The target was a DUF479 domain-containing protein from Gammaproteobacteria.

Target sequence: MNFLAHLWLAEQTKTSFAGAILGDIARGADLSAYPDDIAHGIRLHRMVDATTDRHPLSVAARVRFGQGRRRYAGIVMDLVCDHILANDWKKFSDEALPDFCLRASIDIEQAAPWFLHAGGRAIEAQGFSKLLISYAGPAGIEYAISRTANRMRDPLPLIDAAKGWEAVAEEFRADLPVLLADLKRVELP

Starting binder: MDDDDDESKELREFAKEVLESMERNGHDPENVRRFKELLDSPSTMSFSKFMFLLIMYDDDLLR

Here is the predicted structure of the unmutated complex.
């Protein structure tokens, strides 16, 4: 799961957007330095990722990658999940995708002290919102793949593994609502 | 789960390559240190974590 899926789950569970994103960088089990709502969101993010990694639908999707391409299946599937969510957004929310992305990003920008505390940087709302919205189209996914690949010593294996991502998205499209329904159930007491 | 299907394994290799590039290119030492600390974390490396490391600490992606 990438950023958009975590933010959508935060909305569905009425938990912190900032916590949903901070789960990637906040360290350790002792979250007492964070506000209670943010600490709760961090714990939920961690459980969502663990549940996604072991989920039968996620496992099955990764197994469908051929030998030699399976090394990149996680990168491709995480982008594919956020793509399907953004592309089919009207099936998941009554709020328009750009409005949701901006509202969530403003909330995250306002949480800058907690991003700095975790060792990160302040997230700028307009740039982050544009990133989230870009996942709805093939150009945004292909840009994310190329930016990621160009940070590697050899970019070609990832670029080649990702060539079929649209077909992977079509194969997984019916599964994503089922996966997301299960992820909504990982809500903490 | 199959060891070959652990998505975090490949993302860790990619993150190590990025860290080496940051070190060679003289990126902000504090960003290098924090990137390395998050990379060495025992938690699973998801794509969202990997993208966050790039956005937060890789100066080339912040420009």
């Amino acid at each position: 799961m990438n950023f958009l899926a975590h933010l959508w789950l935060a909305e569905q569970t009425k938990t912190s957007f900032a916590g949903a994103i901070l789960g990637d960088i906040a360290r350790g089990a002792d979250l007492s330095a964070y506000p209670d709502d943010i600490a709760h969101g961090i714990r939920l993010h961690r459980m969502v990722d663990a549940t996604t990694d072991r989920h039968p639908l996620s496992v099955a999707a990764r197994v469908r990658f051929g030998q030699g391409r399976r090394r990149y299946a996680g990168i491709v599937m995480d982008l594919v999940c956020d793509h399907i969510l953004a592309n089919d957004w009207k099936k998941f929310s009554d709020e328009a995708l750009p409005d949701f992305c901006l509202r969530a990003s403003i909330d995250i920008e306002q949480a800058a002290p907690w991003f700095l505390h975790a060792g990160g940087r302040a997230i700028e709302a307009q740039g982050f919102s544009k990133l989230l919205i870009s996942y709805a189209g093939p150009a945004g996914i292909e840009y994310a793949i190329s930016r990621t690949a160009n940070r590697m010593r050899d970019p070609l294996p990832l670029i080649d593994a990702a060539k079929g991502w649209e077909a992977v998205a079509e194969e997984f499209r019916a599964d994503l609502p089922v996966l997301l329904a299960d992820l909504k159930r990982v809500e903490l007491p | 789960m199959d060891d070959d299907d652990d998505e975090s394994k490949e993302l860790r290799e990619f993150a190590k390559e990025v860290l080496e590039s940051m070190e060679r290119n003289g990126h902000d030492p504090e960003n290098v240190r924090r990137f390395k600390e998050l990379l060495d974390s025992p938690s699973t490396m998801s794509f969202s974590k990997f993208m966050f490391l790039l956005i937060m600490y890789d100066d080339d992606l912040l420009r």

Structures and outcomes alike came from computing and comparing predicted complexes, and nothing was measured.

The first step was Asp5Pro + Leu38Glu, in the binder's first and second helices. The starting design had no reliable placement on the target, so neither old residue had contacts to assign. Predicted affinity was about maintained, and the starting design remained the current lead. The variant also failed to settle into a credible position, leaving no contacts to interpret.

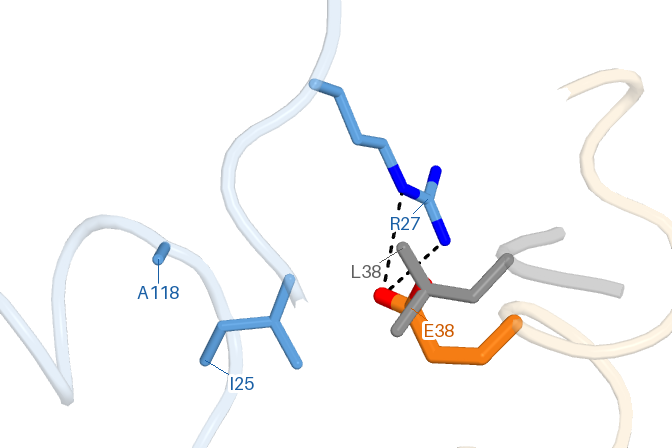
Leu38Glu is shown with the old side chain in gray, the new one in orange, and target Ile25, Arg27 and Ala118 in blue. The close-ups each come from a single predicted structure, whose polar contacts are dashed; the text counts only contacts that most of the models share.

Phe52Arg + Met56Leu replaced two hydrophobic residues in the third helix, both still without defined partners. The sequence containing them was predicted to bind far more tightly and became the current lead. Binder Arg52 formed salt bridges with target Asp24, Asp49 and Asp78, hydrogen-bonded to the backbone of Met1, and lay against Asn2 and Phe3. Binder Leu56 met target Phe3, Ile21 and Ile25. A positive charge among clustered carboxylates, with hydrophobic packing one helical turn away, probably anchored the helix, although this step could not separate the two changes.

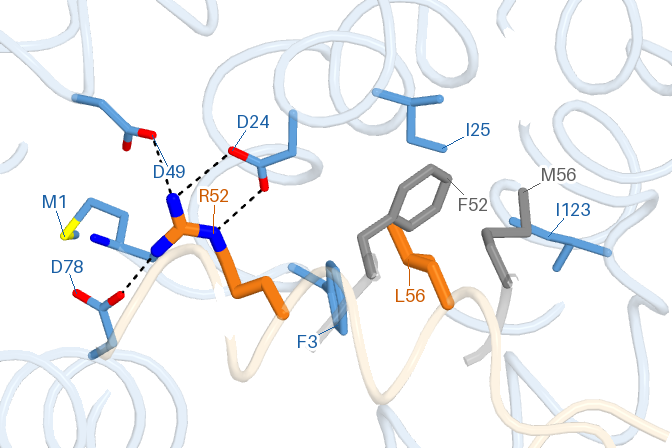
Phe52Arg + Met56Leu is shown with target Met1, Phe3, Asp24, Ile25, Asp49, Asp78 and Ile123.

Next came Asn31Gln + Glu37Asp + Leu61Tyr. In the binder's second helix, Asn31 rested on target Arg121 and Glu37 grazed target Arg27, while Leu61 in the tail touched target Leu131 and Tyr143. Computed against the current lead, the outcome was negative for binding, and the changes were dropped. Gln31 only brushed target Arg121, whereas the other two kept their partners. Looser packing at position 31 or the bulk of tyrosine may have been responsible.

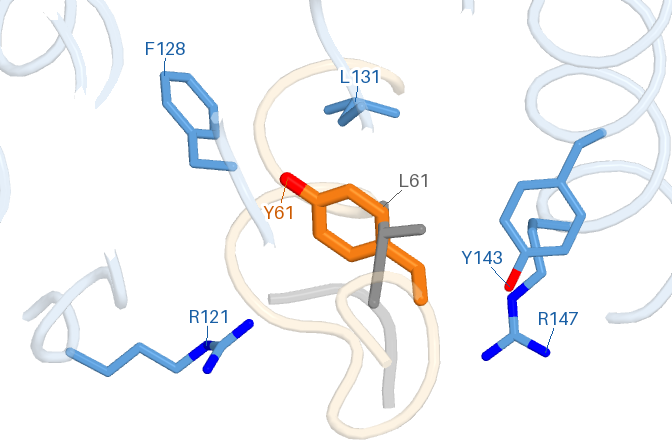
Leu61Tyr is shown with target Arg121, Phe128, Leu131, Tyr143 and Arg147.

Glu20Leu + Asp58Asn removed two negative charges. Glu20 in the first helix had no lasting partner, and Asp58 in the tail formed salt bridges with target Arg147 and Arg151. With these changes built in, the target was expected to find the binder a far looser partner, so the current lead stood. Leu20 made no steady contact, Asn58 merely skimmed target Arg121 and Arg151, and binder His27 lost its hydrogen bond to target Arg151. Asparagine has nearly the shape of aspartate, which points to the lost charge as the likeliest cause.

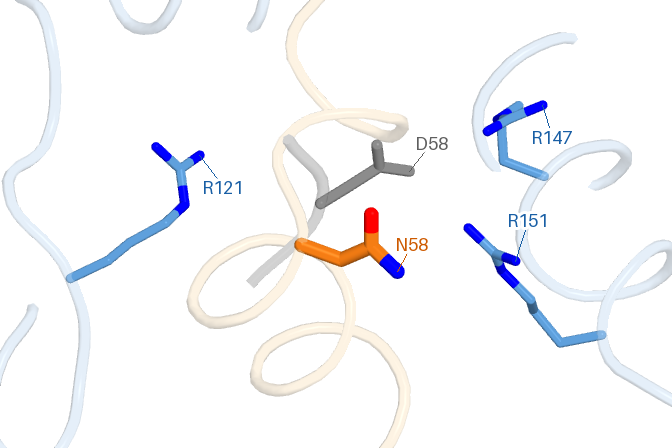
Asp58Asn is shown with target Arg121, Arg147 and Arg151.

The next step was Glu17Asp + Pro42Lys. Glu17 in the first helix lay against target Arg153 and hydrogen-bonded to its backbone, while Pro42, in the loop before the third helix, had no regular contact. As a result of the pair, predicted affinity increased, and both were carried forward. Asp17 formed a salt bridge with target Arg153, and Lys42 lightly touched the target from Asp24 to Arg27. The shorter acid may have placed its charge better, though the lysine could also have contributed.

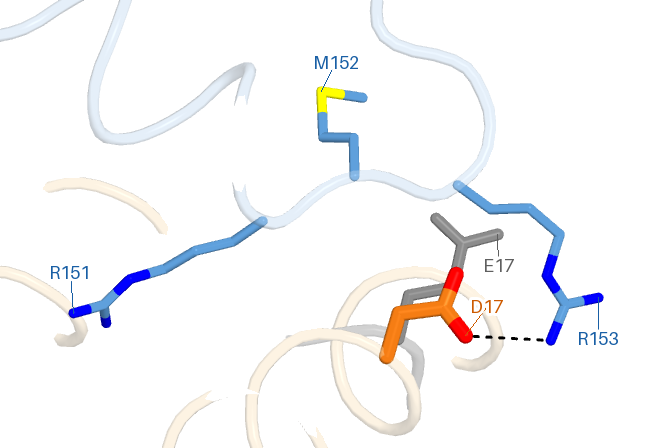
Glu17Asp is shown with target Arg151, Met152 and Arg153.

Phe14Leu + Glu37Lys + Arg52Ile altered all three helices. Binder Phe14 lay on target Thr148, Arg151 and Met152, Glu37 grazed target Arg27, and Arg52 occupied the target's aspartate cluster. Modelled affinity worsened, and the changes were discarded. Ile52 touched target Phe3 and Asp24 but could form none of the salt bridges, Leu14 retained only target Met152, and Lys37 found no partner. Leaving the aspartates without arginine's charge was a plausible cause, confounded by the reduced packing at position 14.

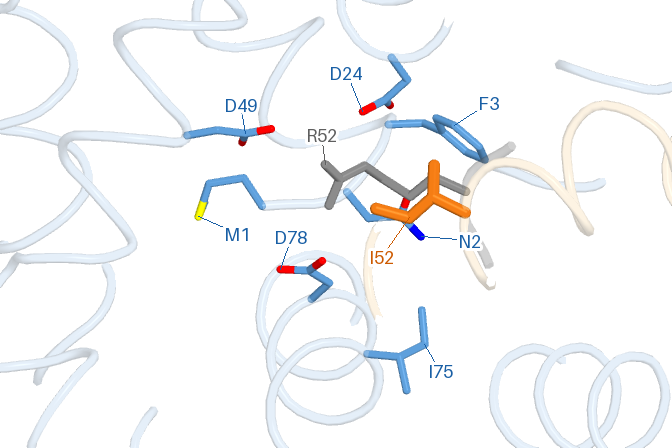
Arg52Ile is shown with target Met1, Asn2, Phe3, Asp24, Asp49, Ile75 and Asp78.

Met22Phe + Tyr57Phe + Leu61Met followed. Met22 in the first helix just reached target Arg151, and Tyr57 at the end of the third lay on target Gly119 and Gly120, hydrogen-bonding to the former's backbone. Binder Leu61 by now rested on target Arg147. This sequence was predicted to bind more tightly and became the current lead. Phe22 pressed against target Arg151, Phe57 covered target Gly120 and Arg121, and Met61 stretched across target Tyr143, Ala144 and Arg147. Binder Asp17 and Lys42 also gained hydrogen bonds to the target backbone. Arginine offers a flat face and a hydrocarbon stem, so nonpolar packing there may have outweighed the lost tyrosine hydrogen bond.

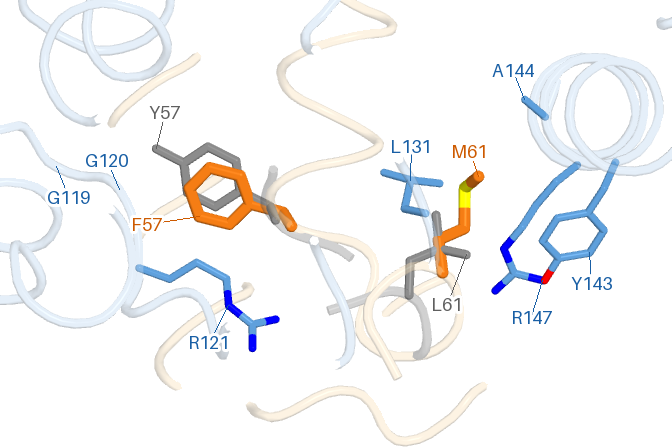
Tyr57Phe + Leu61Met is shown with target Gly119, Gly120, Arg121, Leu131, Tyr143, Ala144 and Arg147.

Asn25Asp + Phe47Lys changed a first-helix residue with no steady partner and a third-helix ring lying among target Arg71, Tyr72, Ile75 and Met152. The computed outcome was about flat for binding, and the current lead was kept. Asp25 gained a salt bridge to target Arg151, while Lys47 held only target Tyr72 and Ile75. Gains and losses may have cancelled, or both may have been small.

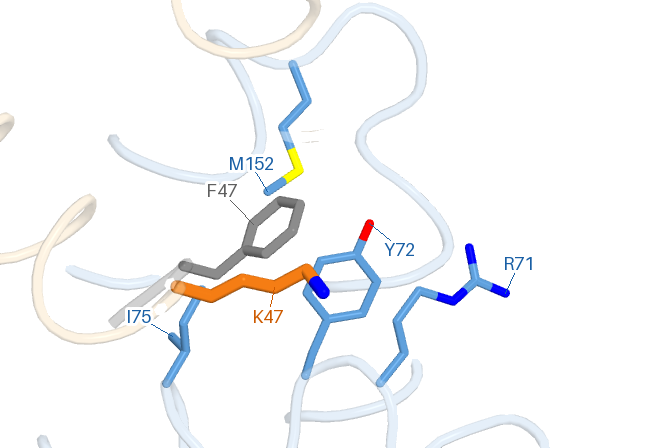
Phe47Lys is shown with target Arg71, Tyr72, Ile75 and Met152.

Phe14Met + His27Phe replaced the ring that lay on target Thr148, Arg151 and Met152, along with a loop histidine that grazed target Arg147. The target was expected to find this binder an essentially unchanged partner, and neither change was adopted. Met14 touched only target Met152, and Phe27 picked up target Arg151, so the packing seemed to have been redistributed.

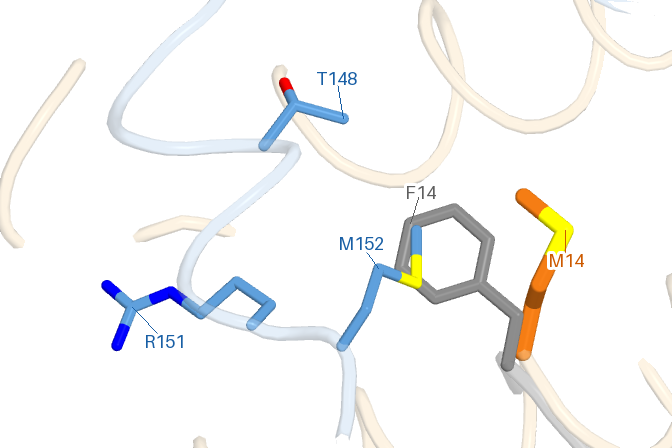
Phe14Met is shown with target Thr148, Arg151 and Met152.

His27Phe + Phe47Lys combined two earlier changes, at the histidine near target Arg147 and the ring beside target Tyr72 and Ile75. Predicted affinity roughly held, as did the current lead. Phe27 only brushed target Arg147 and Arg151, and Lys47 again kept target Tyr72 and Ile75. Lysine's long hydrocarbon stem perhaps supplied enough of the ring's packing, even without the salt bridge from binder Asp25.

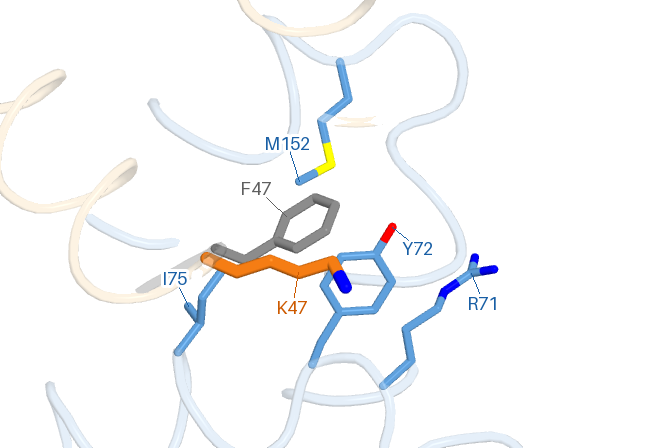
Phe47Lys is shown beside target Arg71, Tyr72, Ile75 and Met152.

Phe14Met + Leu38Val + Phe47Lys removed both rings touching target Met152 and shortened a second-helix leucine resting on target Ile25 and Arg27. Computed affinity was about maintained, and the changes were not kept. Met14 stayed on target Met152, and Val38 shifted to target Gly119. Lys47 hydrogen-bonded to the backbone of target Arg71, though this brought two positive charges close together. These positions appeared to tolerate some reshaping.

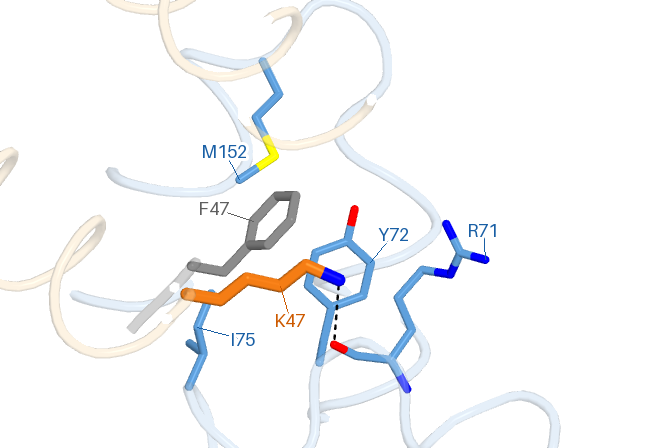
Phe47Lys is shown among target Arg71, Tyr72, Ile75 and Met152.

Phe47Arg + Ser48Met changed neighbours in the third helix: the ring near target Arg71 and Met152, and a serine on target Gly74 and Ile75. The sequence was modelled to bind with much the same tightness, leaving the current lead in place. Arg47 lost target Met152 and sat near the like charge of target Arg71. Met48 touched target Gly74 and Asp78, and binder Lys49 gained salt bridges to target Asp24 and Asp49. Repulsion and lost contacts may have offset those new attractions.

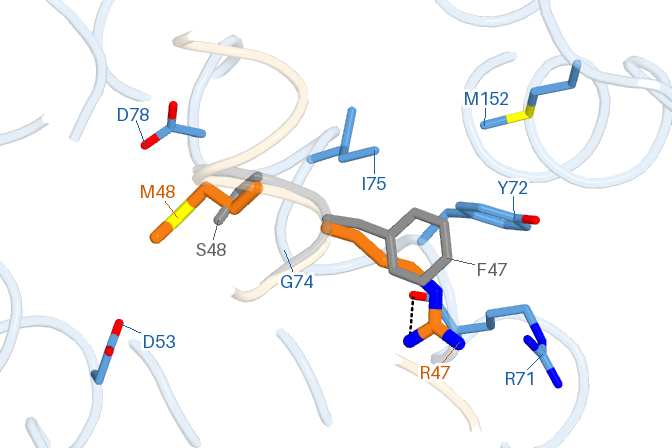
Phe47Arg + Ser48Met is shown with target Asp53, Arg71, Tyr72, Gly74, Ile75, Asp78 and Met152.

Ser8Asn + Phe14Met fell in the first helix, where Ser8 had no stable contact and Phe14 met target Thr148, Arg151 and Met152. The computed outcome was again roughly flat, and the current lead stayed. Asn8 found no partner, and Met14 kept only target Met152. With no new contacts to compensate, this suggested that the ring's wider reach added little.

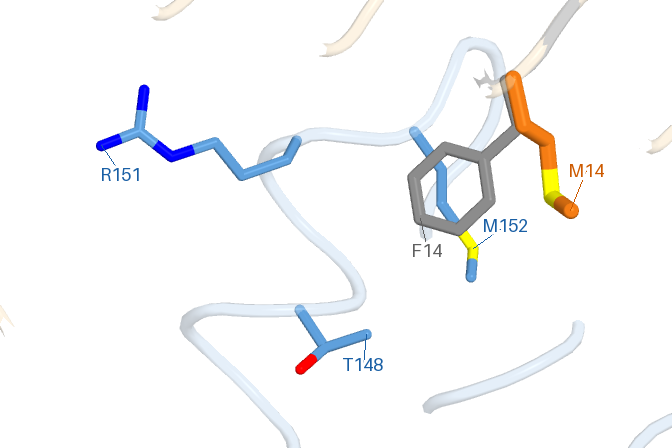
Phe14Met is shown beside target Thr148, Arg151 and Met152.

In Leu11Ala + Arg34Lys + Phe47Lys, the first-helix leucine had no steady target contact, the second-helix arginine lay on target Leu116 and hydrogen-bonded to its backbone, and the ring occupied its patch around target Tyr72. The target was predicted to find this binder a looser partner, and the changes were dropped. Lys34 bonded to the backbone of target Gly120 instead, Lys47 bonded to that of target Arg71, and Ala11 stayed out of contact. Because Phe47Lys had been tolerated before, suspicion fell on the lost hold on target Leu116, or on a role for Leu11 within the binder that interface contacts would not reveal.

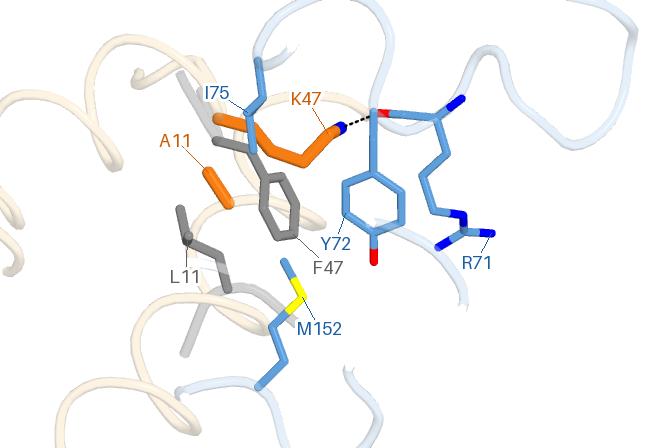
Leu11Ala + Phe47Lys is shown with target Arg71, Tyr72, Ile75 and Met152.

Phe22Trp + Met51Ala enlarged the ring on target Arg151 and trimmed a third-helix methionine lying among target Ile75, Leu79, Ala144 and Thr148. As a result, predicted affinity decreased, and the current lead was retained. Ala51 reached only target Ile75, and Trp22 scarcely met target Arg151. Alanine probably left a largely hydrophobic hollow unfilled, and the larger ring may also have fitted poorly.

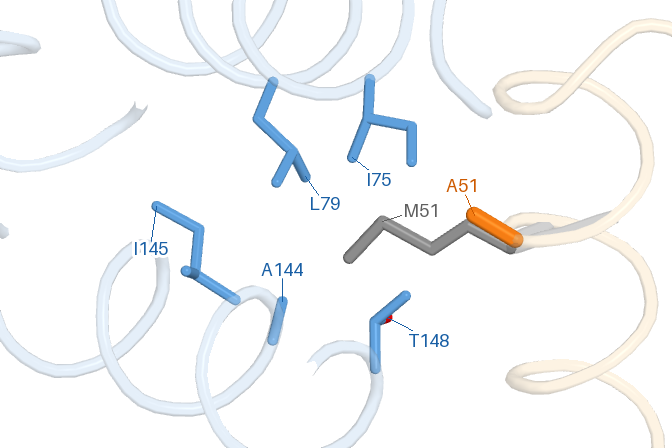
Met51Ala is shown with target Ile75, Leu79, Ala144, Ile145 and Thr148.

The best design overall carried Glu17Asp + Met22Phe + Pro42Lys + Phe52Arg + Met56Leu + Tyr57Phe + Leu61Met. It had a confidently modelled interface and was predicted to bind far better than the start.

Final binder: MDDDDDESKELREFAKDVLESFERNGHDPENVRRFKELLDSKSTMSFSKFMRLLILFDDDMLR

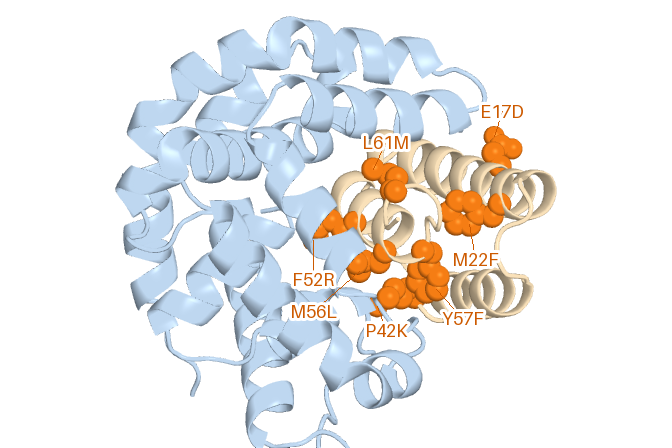
The final complex is shown with the target in pale blue, the binder in pale orange, and side chains that differ from the start as orange spheres.

The predictions favored a binder anchored by its third helix, with arginine at position 52 facing target Asp24, Asp49 and Asp78. Hydrophobic side chains flanked it: leucine at 56 against target Phe3, Ile21 and Ile25, and a long methionine at 51 reaching target Leu79 and Ala144. Along the target's Arg147, Arg151 and Arg153, they favored aspartates at binder positions 58 and 17 and nonpolar packing from Phe22 and Met61. Binder Phe57 lay on target Gly120 and Arg121, while binder Arg34 and Lys42 bonded to the target backbone.

Binder positions 14 and 47 accepted some long, flexible replacements without predicted gain. The designs that fared worse included those that removed the charge at 52 or 58, shrank 51, or placed larger rings at 22 or 61. Since every step combined changes, these preferences remained inferences, but together they favored matching both the acidic and basic patches of this target while keeping the hydrophobic surface between them covered.